The target was a helix-turn-helix conjugative transposon-like domain-containing protein from Paenibacillus.

Target sequence: MEAEGTRNPEGISHQFVETVKKAQNGDKASMEDILSLFSVDIEYLSKFIMLPREEAIQTLKIELMNIVYQDL

Starting antibody Fv, numbered sequentially along each chain: VH: QVQLVQSGAEVKKPGASVKVSCKAFGYTFTDYLIHWVRQAPGQGLEWVGWIFFGKGNTRYAQKFQGRVTMTRDTSISTAYMELSRLRSDDTAVYYCARDGDIDFFWIIAYWGQGTMVTVSS VL: DIQMTQSPSSVSASVGDRVTIACQASQSISNNLNWYQQRPGKAPQLLIYKASTLQSGVPSRFSGSGSGTDFTLTINSLQPEDFATYYCQQSNNLPWTFGGGTKLEIK

Here is the predicted structure of the unmutated complex.
Amino acid sequence: MEAEGTRNPEGISHQFVETVKKAQNGDKASMEDILSLFSVDIEYLSKFIMLPREEAIQTLKIELMNIVYQDL
Amino acid sequence: QVQLVQSGAEVKKPGASVKVSCKAFGYTFTDYLIHWVRQAPGQGLEWVGWIFFGKGNTRYAQKFQGRVTMTRDTSISTAYMELSRLRSDDTAVYYCARDGDIDFFWIIAYWGQGTMVTVSS
Amino acid sequence: DIQMTQSPSSVSASVGDRVTIACQASQSISNNLNWYQQRPGKAPQLLIYKASTLQSGVPSRFSGSGSGTDFTLTINSLQPEDFATYYCQQSNNLPWTFGGGTKLEIK
Repeated sequence: MEAEGTRNPEGISHQFVETVKKAQNGDKASMEDILSLFSVDIEYLSKFIMLPREEAIQTLKIELMNIVYQDL
Repeated sequence: QVQLVQSGAEVKKPGASVKVSCKAFGYTFTDYLIHWVRQAPGQGLEWVGWIFFGKGNTRYAQKFQGRVTMTRDTSISTAYMELSRLRSDDTAVYYCARDGDIDFFWIIAYWGQGTMVTVSS
Repeated sequence: DIQMTQSPSSVSASVGDRVTIACQASQSISNNLNWYQQRPGKAPQLLIYKASTLQSGVPSRFSGSGSGTDFTLTINSLQPEDFATYYCQQSNNLPWTFGGGTKLEIK
């Protein structure tokens, strides 16, 4: 019921899509750019996870990396 | 504390397949990707590929594309590498290795003991 | 693919010596250079990542330096357990590639 999975497909920039494609192909700088782009969101969301802060941040970064590798 | 324990040595004939297992201990298996690296006798190290966490997506070095399959069974914390259509130059020790933490991701950090695969007529 | 060139291919040294091993990448890899130690008959072990950061448990006599294309591993005051083969490896772009190795032997 919660619409937390709602994306903003109209707001996805061409440059972001290119960065995702590079990260999917093993470009370290591109994956770091994606993690950095969402770093404020990751920090904010980590406060709602019932884990120590560093563990919560790792979990969220892992989930972001999983999203990057979703089927094309 | 992180430990990867691999299956025993294998002797195969050309044209056969081999499947090496890698059982993980001491960490949450599904939170880390597994690399596979091989080393021919007296030679250096060669990255074969990885199996990614989440849906188990894989990437293989191009020379193995079409001959290697990496899988996992998360219920027993075990990764597998299968190499088909074996040739004599596939003779090597095959290592599994866990990736690094958040601070050093995409780094071949913790290695299994290796599995010798010998391909001979 | 990024090619990694190590030199020398082997070196003889005595306990207490200082040894320097070089690694060169065929293109810039920033600081995405890792070093591994492999003792005879054993799996490789991570020593250094991001060119200069020591892995947990690695003695401070090991150090790494460099960025871009040219990197160096230095071992100060060699110990008996340091006689092994050393590999550099880039983690900048897939596929990961390794140097050819440097075998460190007792003189």

All structures and changes in binding were predicted by computation, and none was measured.

The first step combined heavy-chain Phe104Ser with light-chain Asn92Ser, and predicted affinity was higher, so both edits were kept. Heavy-chain position 104, in CDR-H3, made no persistent target contact with either side chain. In CDR-L3, Ser92 preserved the hydrogen bond to target Lys28, which joined two backbones and needed no particular side chain. These contacts did not explain the gain.

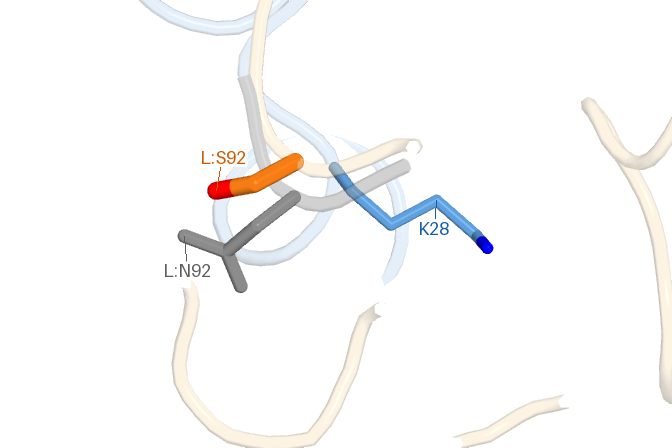
Light-chain Asn92Ser beside target Lys28, with the old side chain gray, the new one orange and the target blue. Dashes in these pictures mark polar contacts in a single prediction; the text goes by what most predictions agree on, which may be fewer bonds.

Heavy-chain Arg59Leu with light-chain Ser91Lys was predicted to be severely damaging relative to the best design so far, and was discarded. Arg59, in CDR-H2, had hydrogen-bonded to the backbone of target Gln24, while light-chain Ser91 had grazed target Lys28. The variant could not be placed reliably. Leucine's side chain cannot form that bond, and the new lysine may have repelled the target's, so either edit could have been responsible.

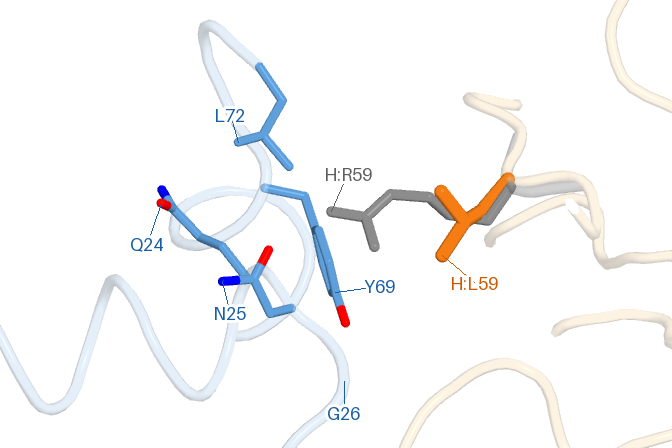
Heavy-chain Arg59Leu, superimposed on the earlier pose, near target Gln24, Gly26 and Tyr69.

Heavy-chain Phe52Ile and Asn57Thr, both in CDR-H2, left predicted affinity about the same. Isoleucine retained phenylalanine's packing against target Tyr69, and threonine rested on that tyrosine where asparagine had only brushed it. Heavy-chain Trp106 also gained a hydrogen bond to it. The tyrosine apparently accepted aliphatic neighbours, but the pair was not retained.

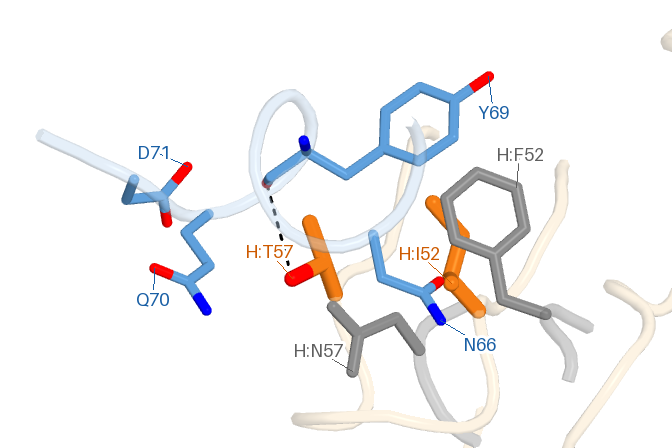
Heavy-chain Phe52Ile and Asn57Thr near target Asn66 and Tyr69.

Heavy-chain Arg59Gln with light-chain Leu94Phe was predicted to be tolerated, without benefit, and was set aside. Glutamine, a hydrogen-bond donor like arginine, kept the bond to the backbone of target Gln24. In CDR-L3, Phe94 lay against target Gly26 as leucine had and added a bond between their backbones, while light-chain Trp96 also settled against that glycine.

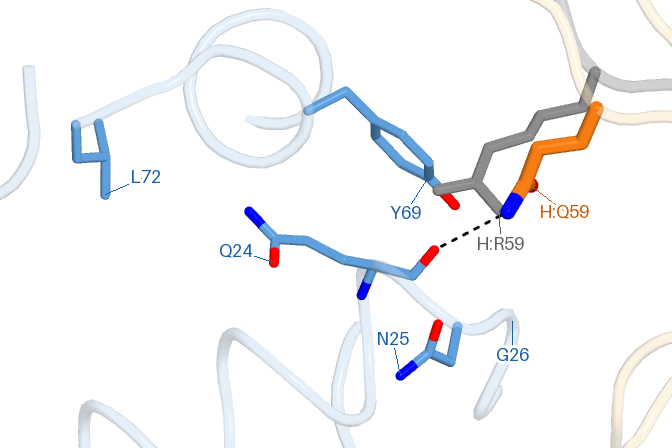
Heavy-chain Arg59Gln near target Gln24, Gly26 and Tyr69.

With heavy-chain Gly100Leu and light-chain Trp96Val, the modelled interface improved greatly, and both edits were carried forward. The original residues had lightly touched target Gln58 and Gly26, respectively, and neither replacement made a lasting contact. Elsewhere, heavy-chain Phe52 gained packing with target Met65 and Asn66, as did heavy-chain Asn57 with target Tyr69. Heavy-chain Phe105 lost target Glu32, and heavy-chain Trp106 lost target Met31 and Tyr69. The pair may have acted indirectly, reseating the loops so that CDR-H2 fitted more closely.

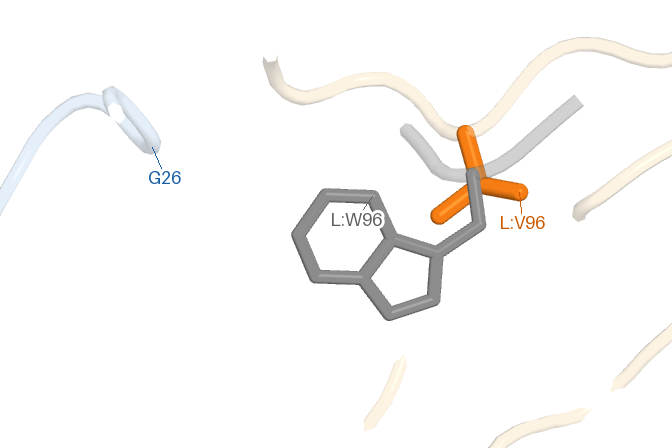
Light-chain Trp96Val near target Gly26.

Heavy-chain Ile34Met and Gly54Tyr produced no appreciable change in predicted affinity and were not kept. Position 34, in CDR-H1, stayed out of the interface. In CDR-H2, Gly54 had only skimmed target Asn66, whereas tyrosine covered target Ile62, Glu63 and Asn66 and hydrogen-bonded to the glutamate. Heavy-chain Asn57 also gained a bond to target Asn66. Why these additions brought no net advantage was unclear.

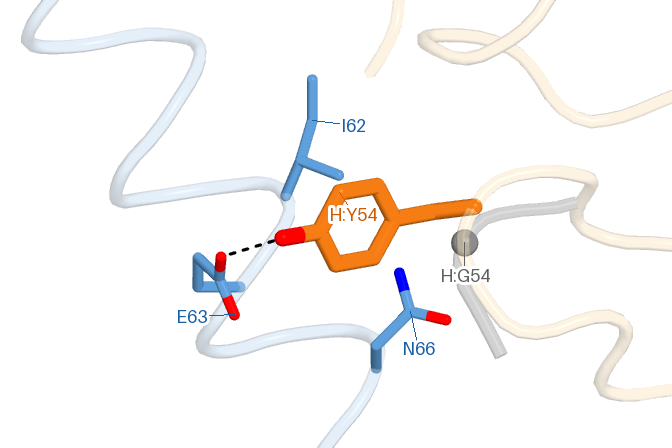
Heavy-chain Gly54Tyr with target Ile62, Glu63 and Asn66.

When heavy-chain Gly54Arg accompanied light-chain Leu94Tyr, predicted affinity was much lower, and the pair was dropped. The arginine formed a salt bridge with target Glu63. The tyrosine kept leucine's contacts with target Gly26, reached target Asn25 and Tyr69, and bonded to the backbone of target Gln24. Heavy-chain Arg59 lost its own bond to that backbone, and light-chain Asn93 lost one to target Asp27. The tyrosine may have displaced a useful neighbour, although its effect was not isolated.

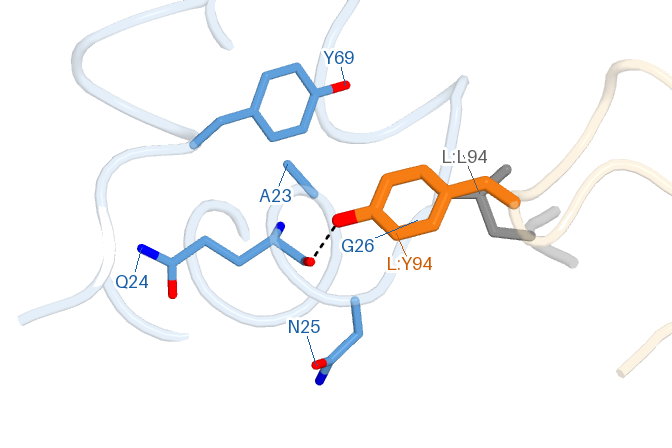
Light-chain Leu94Tyr among target Gln24, Asn25, Gly26 and Tyr69.

The next step introduced heavy-chain Lys55Gly and Trp106Arg, and the modelled interface deteriorated sharply. The backbone of heavy-chain Lys55 had bonded to target Asn66, and Trp106, in CDR-H3, had rested against target Gly26 and Lys28. No dependable binding arrangement emerged, and neither edit was kept. Replacing a broad ring with a positive charge beside a lysine was plausibly unfavourable, and glycine may also have loosened CDR-H2.

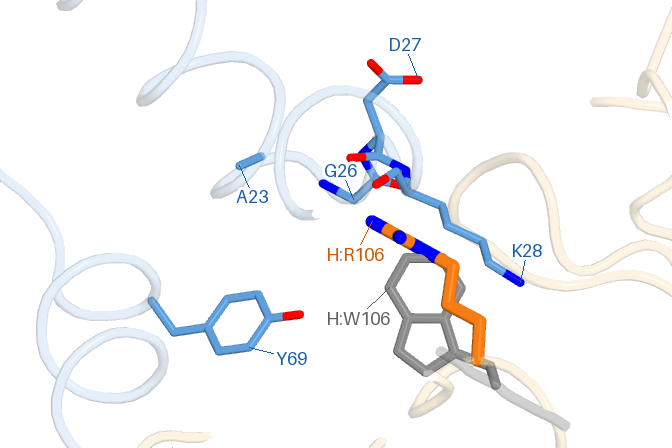
Heavy-chain Trp106Arg, superimposed on the earlier pose, near target Gly26, Asp27 and Lys28.

Heavy-chain Gly54His and Asp103Tyr were predicted to be strongly damaging and were rejected. Histidine made the same contacts with target Ile62, Glu63 and Asn66 that tyrosine had made earlier. In CDR-H3, Tyr103 packed against target Lys61 and Met65 but gave up aspartate's salt bridge to the lysine. Loss of that charge pairing was the likelier cause, though histidine could have contributed.

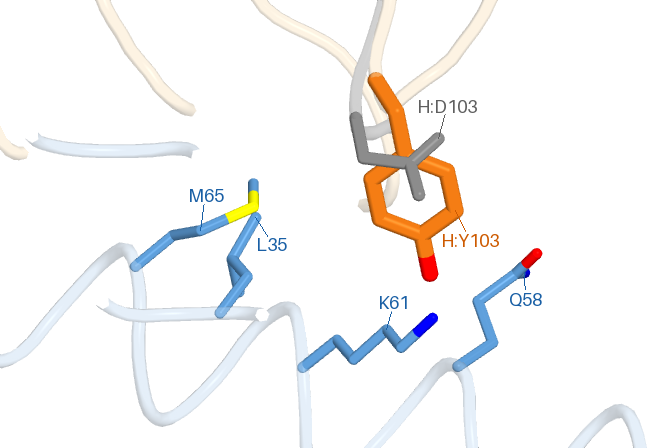
Heavy-chain Asp103Tyr near target Lys61 and Met65.

For heavy-chain Thr30Tyr with Phe52Tyr, predicted affinity was lower, and the best design so far stood. Heavy-chain position 30 made no sustained contact either way. Heavy-chain Tyr52 still met target Tyr69 but lost target Met65 and Asn66, perhaps because its hydroxyl fitted poorly. Heavy-chain Asn57 and Arg59 also lost contacts with target Tyr69. New packing of heavy-chain Phe29 against target Gln58 and Ile62, and a salt bridge from heavy-chain Lys55 to target Glu63, apparently did not compensate.

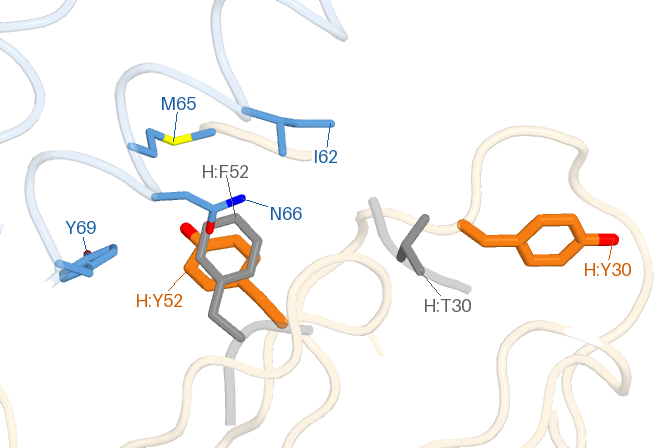
Heavy-chain Thr30Tyr and Phe52Tyr with target Ile62, Met65, Asn66 and Tyr69.

Heavy-chain Asn57Ser and light-chain Asn93Ser were predicted to be tolerated but were not adopted. Heavy-chain Ser57 stayed against target Tyr69 while losing a bond to the backbone of target Asn66, and light-chain Ser93 lost the bond to target Asp27. Neither bond seemed essential, possibly because water could replace it.

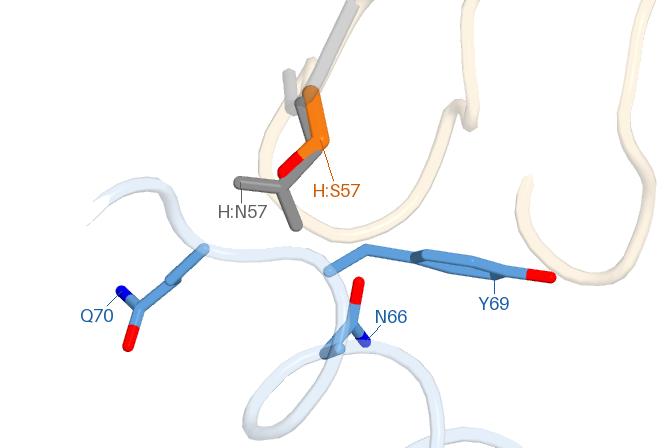
Heavy-chain Asn57Ser near target Asn66, Tyr69 and Gln70.

Pairing heavy-chain Arg59Leu with Ile102Asn made predicted affinity far lower, so both were discarded. The arginine had bonded to the backbones of target Gln24 and Tyr69, and the CDR-H3 isoleucine had lain against target Gln58 and Ile62. The variant's placement was uncertain, but both edits looked chemically mismatched: one removed a hydrogen-bond donor, and the other put a polar amide where a hydrocarbon had packed.

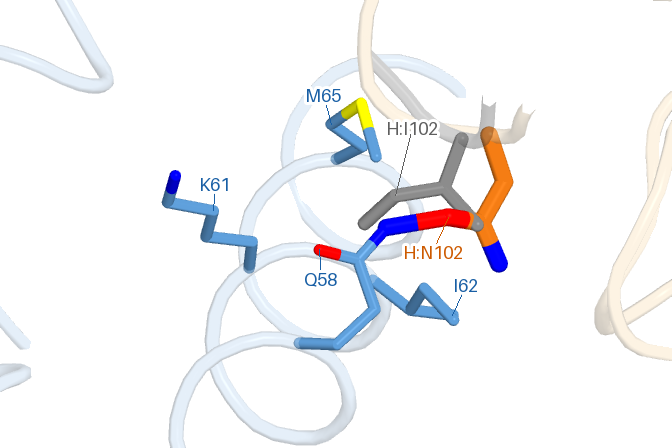
Heavy-chain Ile102Asn with target Gln58, Lys61 and Ile62.

After heavy-chain Lys55Thr and Ile102Val, the modelled interface deteriorated markedly, and neither was retained. Threonine packed against target Asn66 in place of lysine's backbone hydrogen bond. Valine, one carbon smaller than isoleucine, still touched target Gln58 and Ile62. The lost bond or looser packing may have mattered, but such modest changes did not readily explain so large an effect.

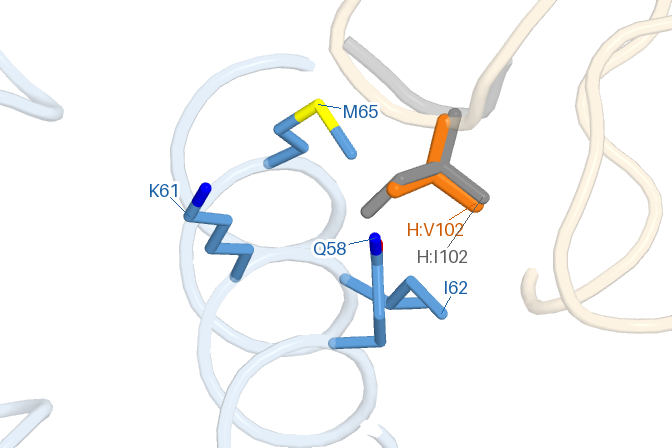
Heavy-chain Ile102Val with target Gln58, Lys61 and Ile62.

Heavy-chain Phe105Leu and Ile107Asp, both in CDR-H3, were predicted to be neutral together and were left out. Leucine kept the backbone bond to target Lys28 and the packing with target Lys28, Met31 and Met65, but no longer reached target Leu35 or Tyr69. Aspartate, replacing a residue without stable contacts, formed a salt bridge with target Lys28, which also gained a hydrogen bond from light-chain Ser91. Polar gains may have offset the lost packing.

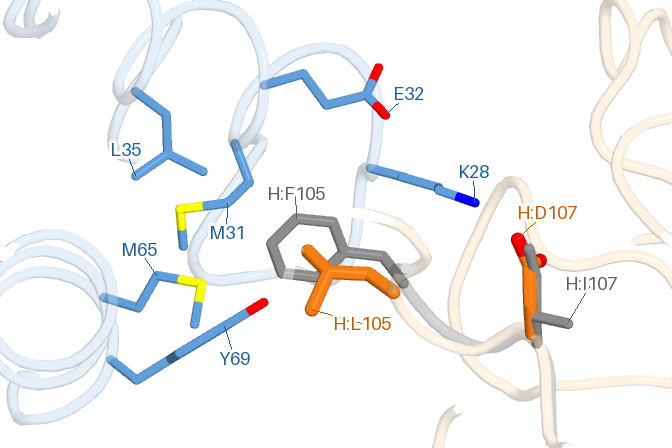
Heavy-chain Phe105Leu and Ile107Asp near target Lys28, Met31, Leu35 and Met65.

Heavy-chain Phe53Pro with Gly54Tyr was predicted to be advantageous and became the best design so far. Neither residue at heavy-chain position 53 engaged the target steadily. The tyrosine again covered target Ile62, Glu63 and Asn66 and bonded to the glutamate. Heavy-chain Phe52 now reached target Ile62, while heavy-chain Asn57 and the Ser104 backbone gained bonds to target Asn66 and Lys28, respectively. Because the same tyrosine had brought no gain alongside heavy-chain Ile34Met, proline may have shaped the loop to use it better.

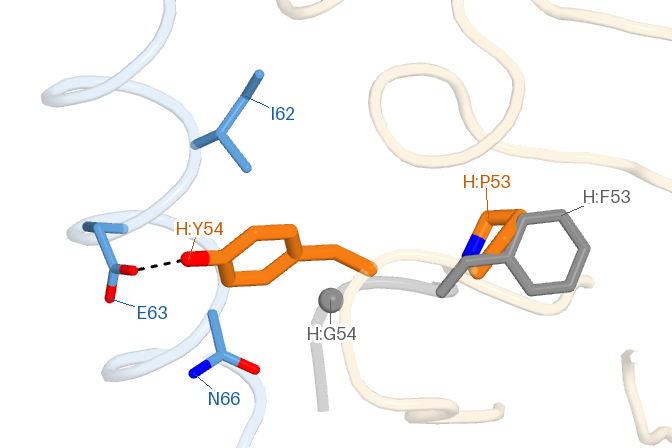
Heavy-chain Phe53Pro and Gly54Tyr with target Ile62, Glu63 and Asn66.

Heavy-chain Phe52Asn and Arg59Leu gave much lower predicted affinity and were dropped. Phenylalanine had spanned target Ile62, Met65, Asn66 and Tyr69, whereas asparagine offered only a hydrogen bond to target Asn66. Leucine lost everything arginine had supplied: bonds to the backbones of target Gln24 and Tyr69, packing against that tyrosine, and a salt bridge with target Asp71. Neighbouring contacts also disappeared, suggesting a broader loosening.

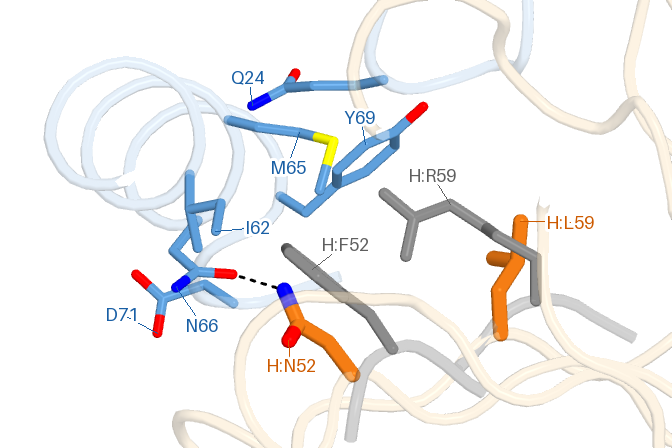
Heavy-chain Phe52Asn and Arg59Leu with target Gln24, Asn66, Tyr69 and Asp71.

With heavy-chain Asp31Asn and light-chain Asn93Ser, predicted affinity was essentially unchanged, and the edits were not kept. In CDR-H1, Asn31 remained against target Ile62 but lost the hydrogen bond to target Gln58. Light-chain Ser93 again gave up the bond to target Asp27. Both bonds appeared dispensable.

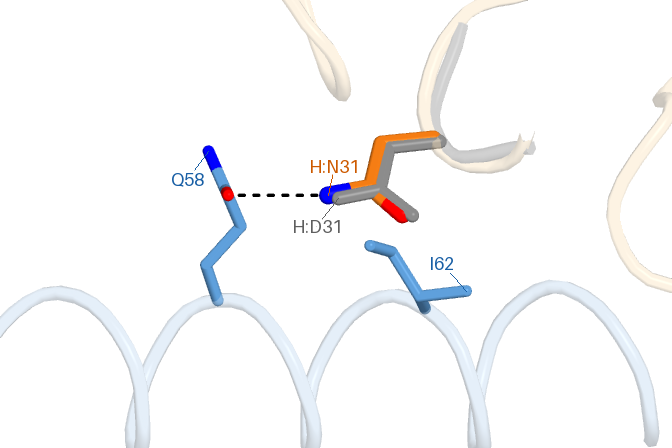
Heavy-chain Asp31Asn near target Gln58 and Ile62.

The best design overall carried heavy-chain Phe53Pro, Gly54Tyr, Gly100Leu and Phe104Ser, with light-chain Asn92Ser and Trp96Val. Its interface was modelled with confidence, and its predicted affinity was far higher than that of the starting antibody.

Final sequence: VH: QVQLVQSGAEVKKPGASVKVSCKAFGYTFTDYLIHWVRQAPGQGLEWVGWIFPYKGNTRYAQKFQGRVTMTRDTSISTAYMELSRLRSDDTAVYYCARDLDIDSFWIIAYWGQGTMVTVSS VL: DIQMTQSPSSVSASVGDRVTIACQASQSISNNLNWYQQRPGKAPQLLIYKASTLQSGVPSRFSGSGSGTDFTLTINSLQPEDFATYYCQQSSNLPVTFGGGTKLEIK

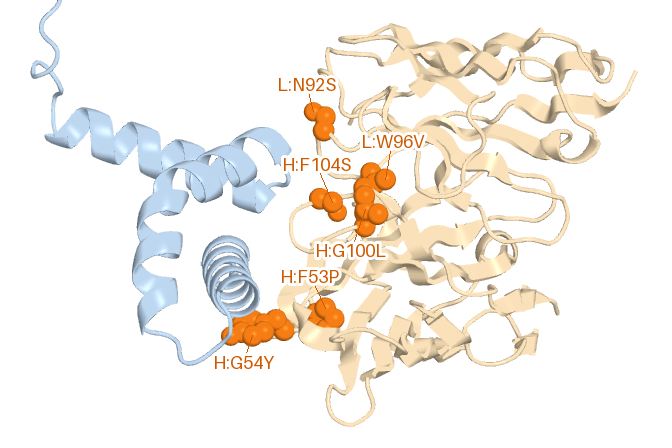
The final complex, with the target pale blue, the binder pale orange and the changed side chains as orange spheres.

The predictions favoured nonpolar and aromatic packing along the target helix from Gln58 to Tyr69, supplied by heavy-chain Phe52, Ile102 and Tyr54, the last alongside Pro53. Heavy-chain Phe105 bridged target Met31, Leu35 and Met65, while heavy-chain Trp106 and the light-chain backbone at positions 92 and 94 held the region of target Gly26 and Lys28. The favoured polar anchors were a long hydrogen-bond donor at heavy-chain position 59, arginine or glutamine, and an acid at heavy-chain position 103 facing target Lys61. The largest predicted gain came from heavy-chain Leu100 and light-chain Val96 together, although neither steadily touched the target.

Because all edits came in pairs, individual preferences remained inferences. In the heavy chain, the predictions argued against leucine at 59, asparagine or tyrosine at 52, smaller or polar residues at 102, and replacing Lys55, Asp103 or Trp106. Arginine or histidine at heavy-chain position 54 and tyrosine at light-chain position 94 appeared only in disfavoured pairs. Heavy-chain positions 31 and 57 and light-chain position 93 were more permissive, and added contacts alone did not ensure higher predicted affinity.